Variants of an antibody Fv against ComFB

Our starting design was an antibody Fv modelled against the competence protein ComFB from Alicyclobacillus, lying across two helical stretches of the target and the neighbouring loops. The structures and binding effects were all computed rather than measured, and they could be mistaken.

Target sequence: MPIVNVTEQLATQLLQDSEIYDLLKCKCEQCISDVLAMALNRLPARYVTTDTGRVFVNASYYLHPQLQSDIVTELTRSALQVSSHPHHAQQPKVADTP

Starting design: VH: QVQLVQSGAEVKKPGASVKVSCKASGYTNTHYTINWVRQAPGQGLEWMGWIVPLFDYANYAQKVQGRVTMTADTSTSTAYMDLRSLRSDDTAVYYCARIELISKVSGMHVWGQGTTVTVSS VL: DIVMTQTPLSLSVTPGQPASISCKSSQSFVNSNGIIRLYWYLQKPGQPPQLLIYKLSNRASGVPDRFSGSGSGTDFTLKISRVEAEDVGIYYCMQSVQIPFTFGQGTKVEIK

The two are predicted to dock like this:
Amino acid sequence: MPIVNVTEQLATQLLQDSEIYDLLKCKCEQCISDVLAMALNRLPARYVTTDTGRVFVNASYYLHPQLQSDIVTELTRSALQVSSHPHHAQQPKVADTP
Amino acid sequence: QVQLVQSGAEVKKPGASVKVSCKASGYTNTHYTINWVRQAPGQGLEWMGWIVPLFDYANYAQKVQGRVTMTADTSTSTAYMDLRSLRSDDTAVYYCARIELISKVSGMHVWGQGTTVTVSS
Amino acid sequence: DIVMTQTPLSLSVTPGQPASISCKSSQSFVNSNGIIRLYWYLQKPGQPPQLLIYKLSNRASGVPDRFSGSGSGTDFTLKISRVEAEDVGIYYCMQSVQIPFTFGQGTKVEIK
């Protein structure tokens, strides 16, 4: 029976969908991964069991106001920290061309 | 709902400094940024920077880097923009605008009324 | 910096007629997450700007459904299906993909 960490799914979605994304100076895959890793290491895991495909339908069911607030806090902290101390070359990457 | 009220108009001489305040009312949420946007007479909008009050962290547009300091006092729900070494081309209306970090509605949804800063000799 | 270019810069419209404003970016906004961080603001005479459209096509609270946003790649459009007197003002597009956030030059909409 597969398991999924709901905290990781919600944090990934919030980082991509929210205004927190706009705080980043560099939006390359490495910087995004650094933000997620730093934030998730400060957040509690929330594992659930899944039937194939059904977790994605119910992801919003697990969005608790306090968990959402905690995720936003740690994502914001991590985004500011990564933007201040990037781990790679100082040439920020931009969105793909059409 | 949240309202932003800014300090009154200022007239300054070149080389002086100005500090504009932006006080919020009607909320308890700590997940937001305060953005500063200015508009010179007859011109468009220019973003100057933002502050994240929760972490006392600001980021500035390069054009004003080194002359601006953005701060916030979360106990009074007030953000400040201090612009130093004023020049005549700093003459503008200065707006504060709030972005919510937890909200379905994104972008600068709430704006202050603006503060006119005139720099003249 | 991402340059936002609006056309036209001025638009005079007969009441009840449609209006269309173009906004073109110097770089593509699309990245791996598919969210287009393009915004439209209206500044009515003597007022601060107000949010009309966020994230390409979402209307802010209280914005009438005659306003719609669309686009892709580098080309974005704000449409007003029937212009009313209260729609007079200067319209700005803005991007939040990259710091610094940048606005278009503005499009002044007037009634004939």

Numbering is sequential along each chain. H: and L: mark the antibody's heavy and light chains, and target residues have no prefix.

In CDR-H2, H:W50, H:V52, H:F55 and H:Y57 gathered around the target's L80, while CDR-H3 laid H:L101 against E19 and I20. The light chain supplied much of the polar chemistry, including salt bridges from L:K55 to E19 and from L:R37 to D22. Each trial was compared with the reference, meaning the best design up to that point.

With L:V97L applied in the first trial, predicted binding was enhanced. Valine and leucine at this CDR-L3 position both hydrogen-bonded to K27 through their backbone, so the contacts did not explain the gain. The variant became the reference.

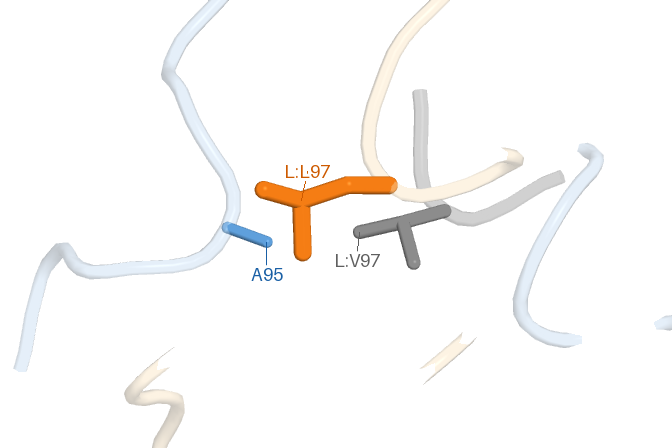
L:V97L near target A95, with the old side chain gray, the new one orange and the target residue blue. These views use one predicted model apiece and draw its polar contacts as dashes; a bond that most other predictions lack is treated as absent in the text.

Computed binding by the H:V52L+L:R37Y variant trailed far behind the reference. The leucine kept L80 and added T76. In CDR-L1, tyrosine rested against Y21 and K27 but gave up arginine's salt bridge to D22 and its hydrogen bond to the Q16 backbone. H:H31 also lost hold of S69. The missing charge was a plausible cause, although neither mutation was tested alone.

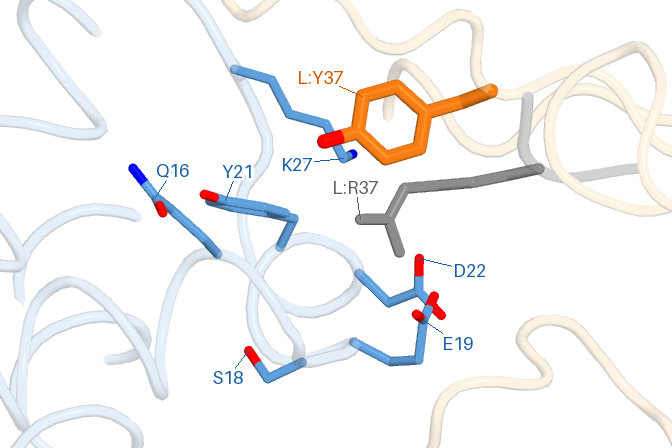
L:R37Y with target Q16, Y21, D22 and K27.

Next came L:N31S, in CDR-L1, which appeared to leave modelled binding unaffected. Asparagine had only grazed the target's D96, and serine found no lasting partner, so there was probably little to lose. Nearby, L:N33 gained a hydrogen bond to Q16, but the reference stayed.

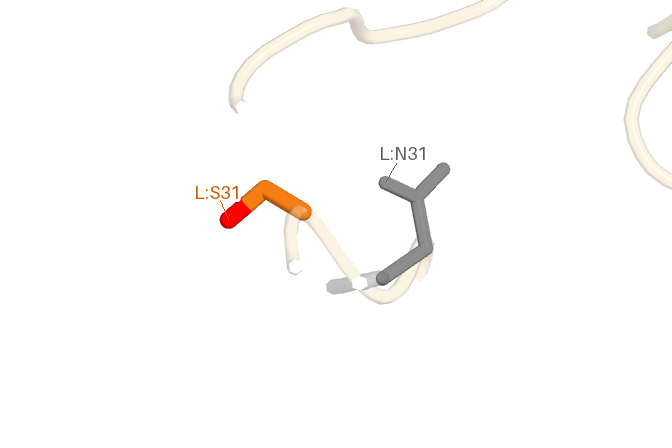
L:N31S, with the old binder laid onto the new pose and no target residue close enough to draw.

The L:L97W variant was predicted to keep the affinity of the reference. Tryptophan preserved the backbone hydrogen bond to K27 and added packing against Y21 and K27. That extra surface brought no clear benefit, and leucine remained.

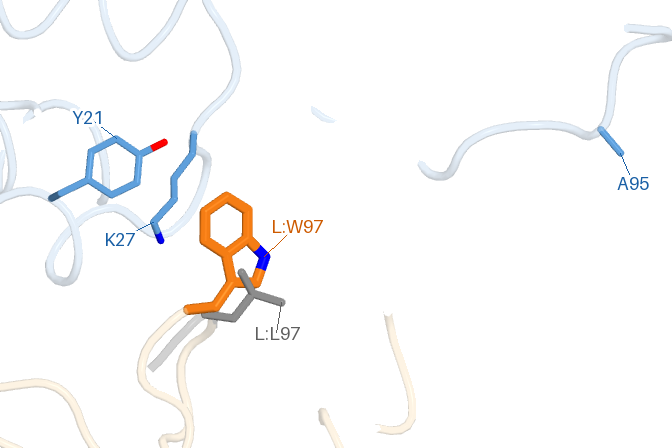
L:L97W with target Y21, K27 and A95.

With H:L101G applied, predicted binding was greatly reduced. This CDR-H3 leucine had covered E19 and I20, whereas the glycine variant could not be placed reliably on the target. Glycine removes the hydrophobic side chain and loosens the backbone, and either effect could have mattered.

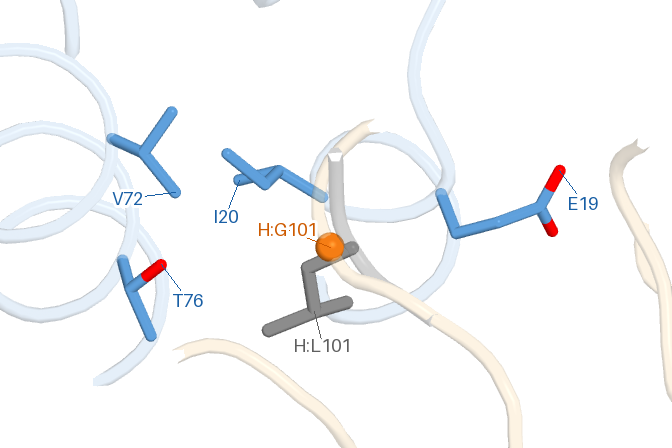
H:L101G with target E19, I20, V72 and T76.

Modelled binding by the H:L54T variant resembled that of the reference. The CDR-H2 leucine had merely brushed T73, and threonine made no stable contact, suggesting a peripheral position. Elsewhere, H:L101 gained a backbone hydrogen bond with E19 while H:H31 let go of S69. The mutation was not kept.

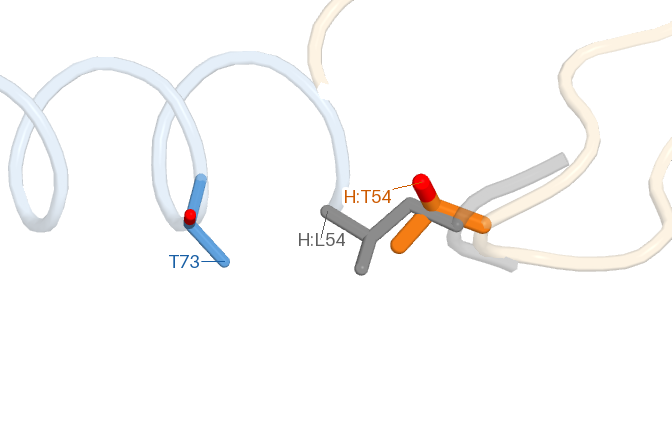
H:L54T beside target T73.

The next trial modelled L:S96T, in CDR-L3, and it appeared to enhance binding. Serine and threonine both lay against D22 and hydrogen-bonded to it, although H:H31 lost its bond to the S69 backbone. Threonine's extra methyl group may have steadied the hydroxyl facing the carboxylate, but the contacts alone did not show why it helped. L:S96T joined L:V97L in the reference.

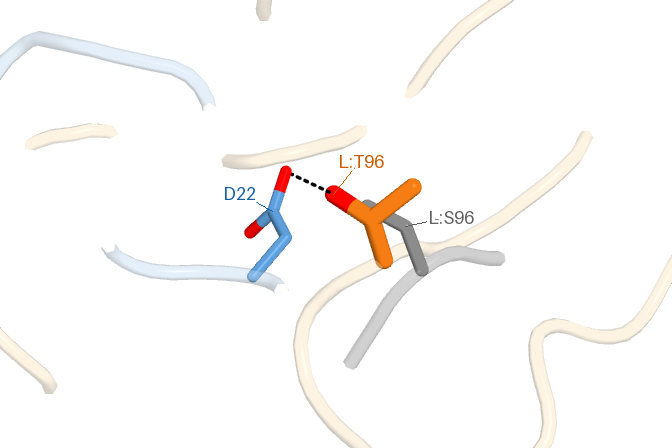
L:S96T beside target D22.

The H:H31W variant was expected to match the reference in affinity. In CDR-H1, histidine had leaned on V72 and T73, while tryptophan touched S69 and V72 and hydrogen-bonded to T73. This helix face seemed to accept either ring, and histidine stayed.

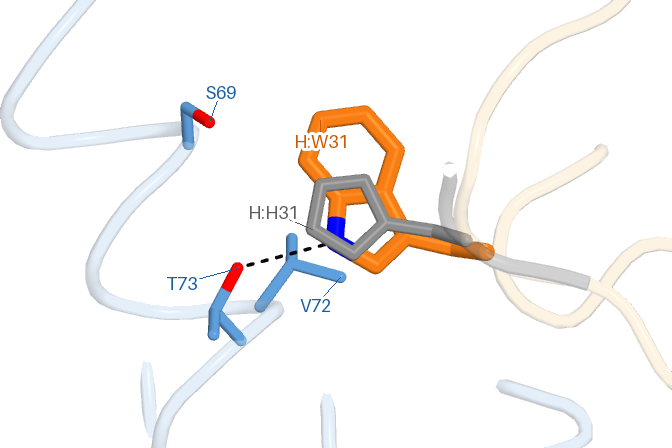
H:H31W with target S69, V72 and T73.

With H:F55Q+L:I35A applied, binding was maintained in the prediction. Phenylalanine had lain across T76, R77 and L80. Glutamine kept the latter two and hydrogen-bonded to the T73 backbone, perhaps compensating for the lost ring. In CDR-L1, alanine gave up isoleucine's contact with D17. Neither mutation was carried forward.

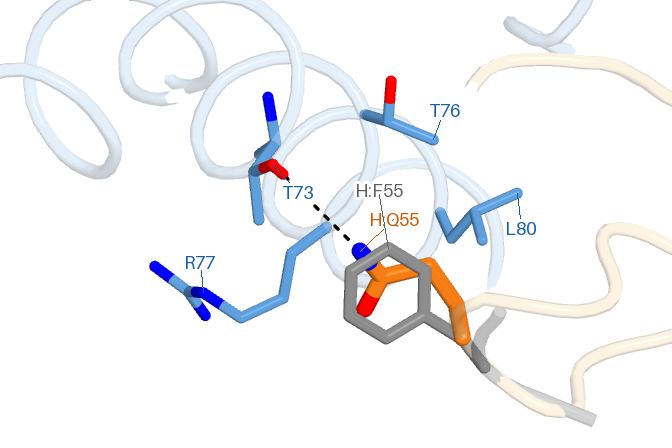
H:F55Q, from the paired mutations, with target T73, T76, R77 and L80.

Computed binding by H:F55Q alone also resembled that of the reference, which stayed in place. Glutamine made the same exchange of T76 packing for a hydrogen bond to T73. Taken together, the two trials suggested that the contact between L:I35 and D17 contributed little.

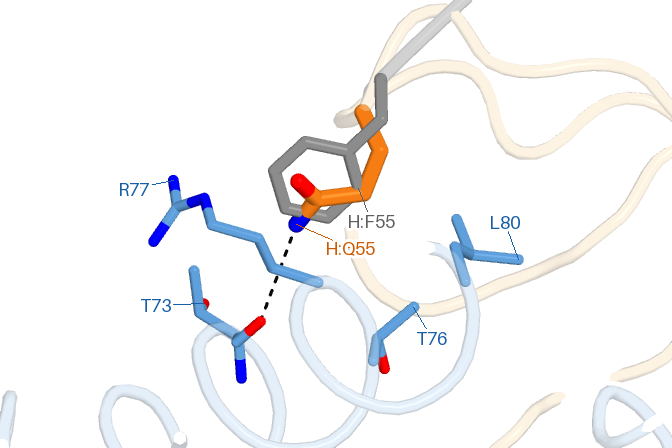
H:F55Q alone, with target T73, T76, R77 and L80.

Then came H:L101H+H:G107R, both in CDR-H3, and the pair appeared to impair modelled binding. Histidine kept I20 and hydrogen-bonded to T76 and, through its backbone, to E19, but lost leucine's packing on E19. Arginine only skimmed D17 and S18, and H:S106 lost both its hydrogen bond and its packing with E19. A poorer fit around that glutamate may have outweighed the new contacts, with either mutation responsible.

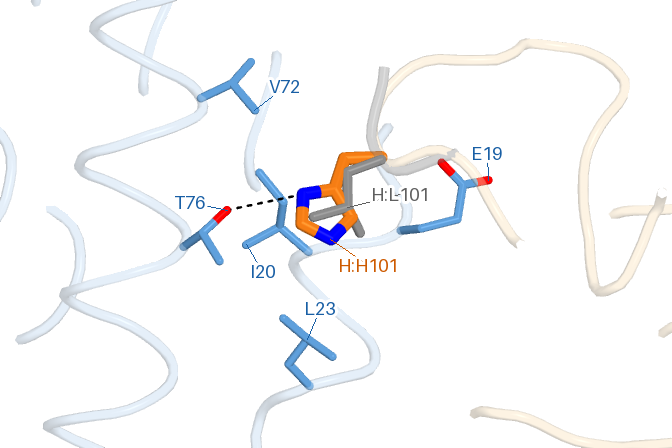
H:L101H with target E19, I20, L23, V72 and T76.

The L:L97F variant was predicted to retain the reference's affinity. Phenylalanine kept the backbone hydrogen bond to K27 and also rested against that lysine. As with tryptophan, an aromatic ring offered no evident advantage, so leucine stayed.

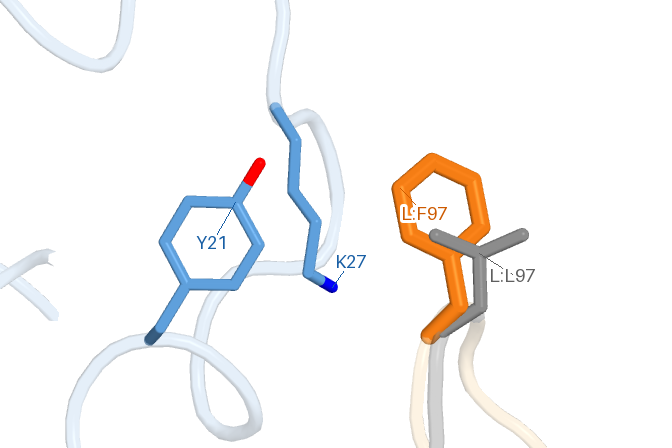
L:L97F with target Y21 and K27.

With H:I99V+H:I102S applied, predicted binding was enhanced. Both CDR-H3 side chains became smaller yet kept their partners, valine against E19 and serine against V72, and H:V52 picked up a contact with L23. Less bulk may have let the heavy chain settle more comfortably, though the credit could not be divided. Both mutations entered the reference.

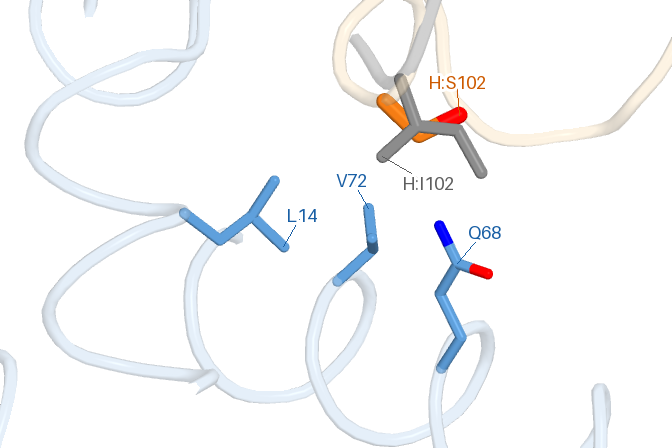
H:I102S with target L14, Q68 and V72.

Modelled binding by the H:Y57F+L:R37I variant fell far short of the reference. Phenylalanine kept L80 but lacked the hydroxyl that had bonded to S84. Isoleucine touched Y21 and K27, forfeiting the D22 salt bridge and the hydrogen bonds to the Q16 and S18 backbones. L:N33 lost its bond to the Q16 backbone too. Both replacements of L:R37 had now accompanied large losses, which implicated the arginine without isolating it.

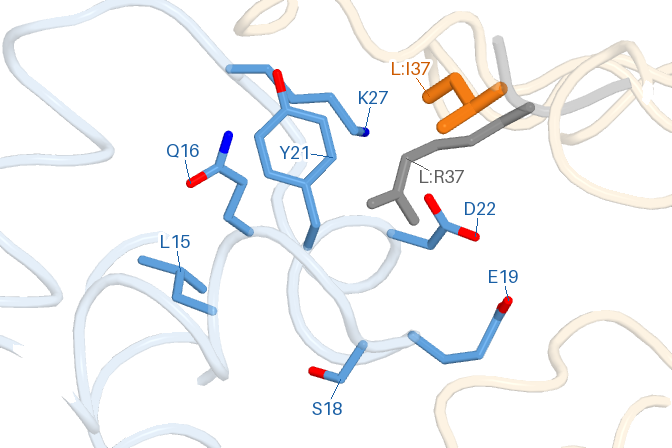
L:R37I with target Q16, S18, Y21, D22 and K27.

The following trial modelled H:F55W+H:G107F, which appeared to impair binding severely. Tryptophan kept the old ring's contacts and added T73. At H:107, phenylalanine pressed against E19 and D22, replacing glycine's backbone hydrogen bond to E19. H:S106 and L:Y39 also lost their bonds to E19, although H:S103 gained one to its backbone. Crowding a carboxylate with a nonpolar ring was a likely cost, but the tryptophan could not be ruled out.

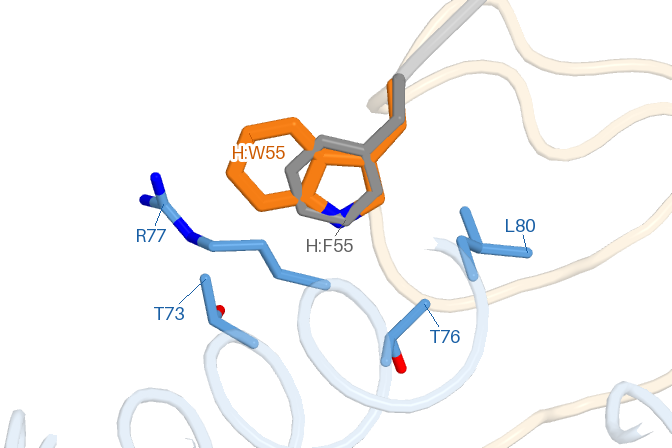
H:F55W with target T73, T76, R77 and L80.

The L:T96Y variant was predicted to lose a great deal of affinity. Tyrosine still touched D22 but no longer hydrogen-bonded to it. L:F101 lost D22, L:R37 lost the S18 backbone, and H:V52 lost L23. Serine and threonine both hold a hydroxyl close to the backbone, whereas tyrosine probably carried it too far out and disturbed its neighbours.

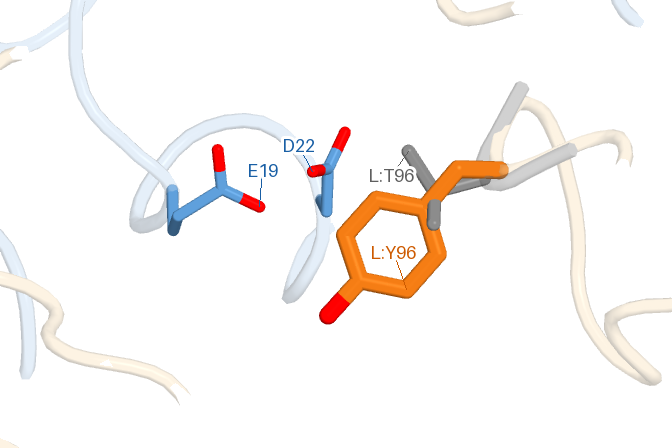
L:T96Y with target E19 and D22.

With L:I35Y+L:I99W applied, computed binding was maintained. Where isoleucine had simply touched D17, tyrosine added a hydrogen bond and reached Q16. In CDR-L3, tryptophan turned glancing contacts into packing against L23, L24 and K25 and a bond to the D22 backbone. H:G107, however, lost its bond to E19, possibly offsetting these additions. The pair was not kept.

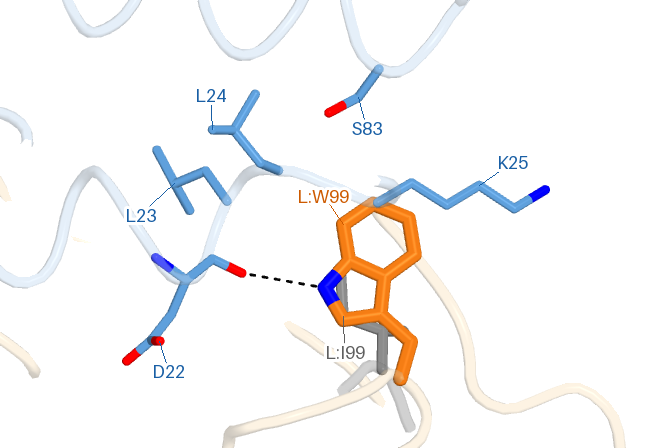
L:I99W with target D22, L23, L24, K25 and S83.

Predicted binding by the H:E100R+H:L101V variant trailed that of the reference. At H:100, glutamate and arginine alike scarcely reached E19. Valine kept I20 and formed backbone hydrogen bonds with E19 and I20, but lost leucine's packing against E19 and L23. Its shorter reach could explain the decline, as could the charge reversal next door.

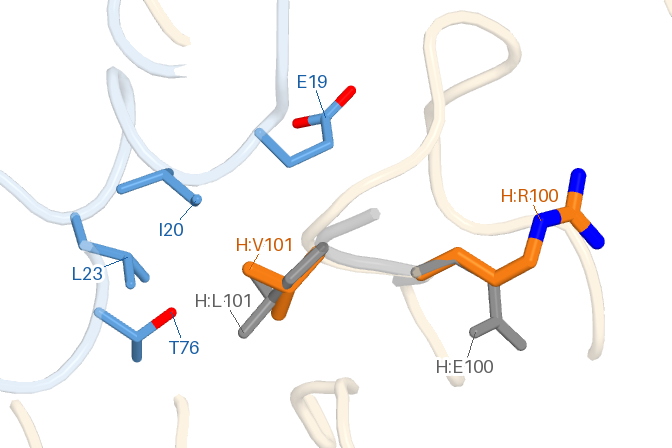
H:E100R+H:L101V with target E19, I20, L23 and T76.

The best design overall therefore carried H:I99V+H:I102S+L:S96T+L:V97L. It was predicted to bind far better than the start, and its interface was modelled with confidence.

Final design: VH: QVQLVQSGAEVKKPGASVKVSCKASGYTNTHYTINWVRQAPGQGLEWMGWIVPLFDYANYAQKVQGRVTMTADTSTSTAYMDLRSLRSDDTAVYYCARVELSSKVSGMHVWGQGTTVTVSS VL: DIVMTQTPLSLSVTPGQPASISCKSSQSFVNSNGIIRLYWYLQKPGQPPQLLIYKLSNRASGVPDRFSGSGSGTDFTLKISRVEAEDVGIYYCMQTLQIPFTFGQGTKVEIK

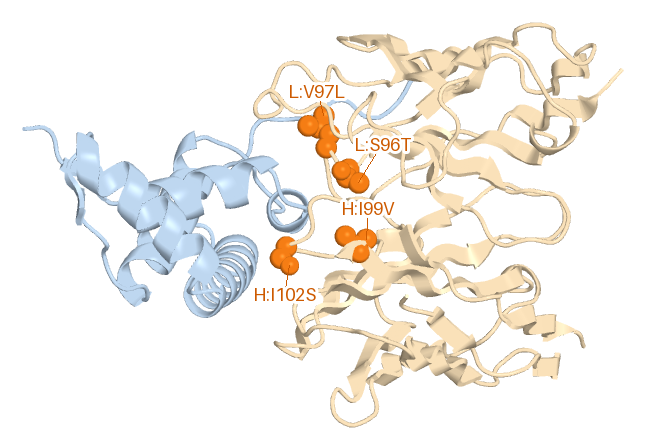
The whole final complex, with the target pale blue, the binder pale orange and the side chains that differ from the start as orange spheres.

So what did this target want from a binder? Above all, the predictions favored well-placed polar partners for E19 and D22. Around E19 these were the positive L:K55, the hydroxyls of L:Y39 and H:S106, and the backbone of H:G107. For D22 they were arginine at L:37 and a short hydroxyl side chain at L:96, preferably threonine. Hydrophobic contact came from leucine at H:101, spanning E19, I20 and L23, and from the largely aromatic CDR-H2 cluster around L80, where H:55 also accepted glutamine. The predictions further favored leucine over valine at L:97, and the smaller pair of valine and serine at H:99 and H:102.

They argued against glycine at H:101 and tyrosine at L:96. Less directly, through paired mutations, they argued against other replacements of H:L101, removing the arginine at L:37, and adding bulk at H:107. Larger rings at H:31, L:35, L:97 and L:99 were tolerated without clear gain, so preserving the fit around the two acidic residues seemed to matter more than adding contacts.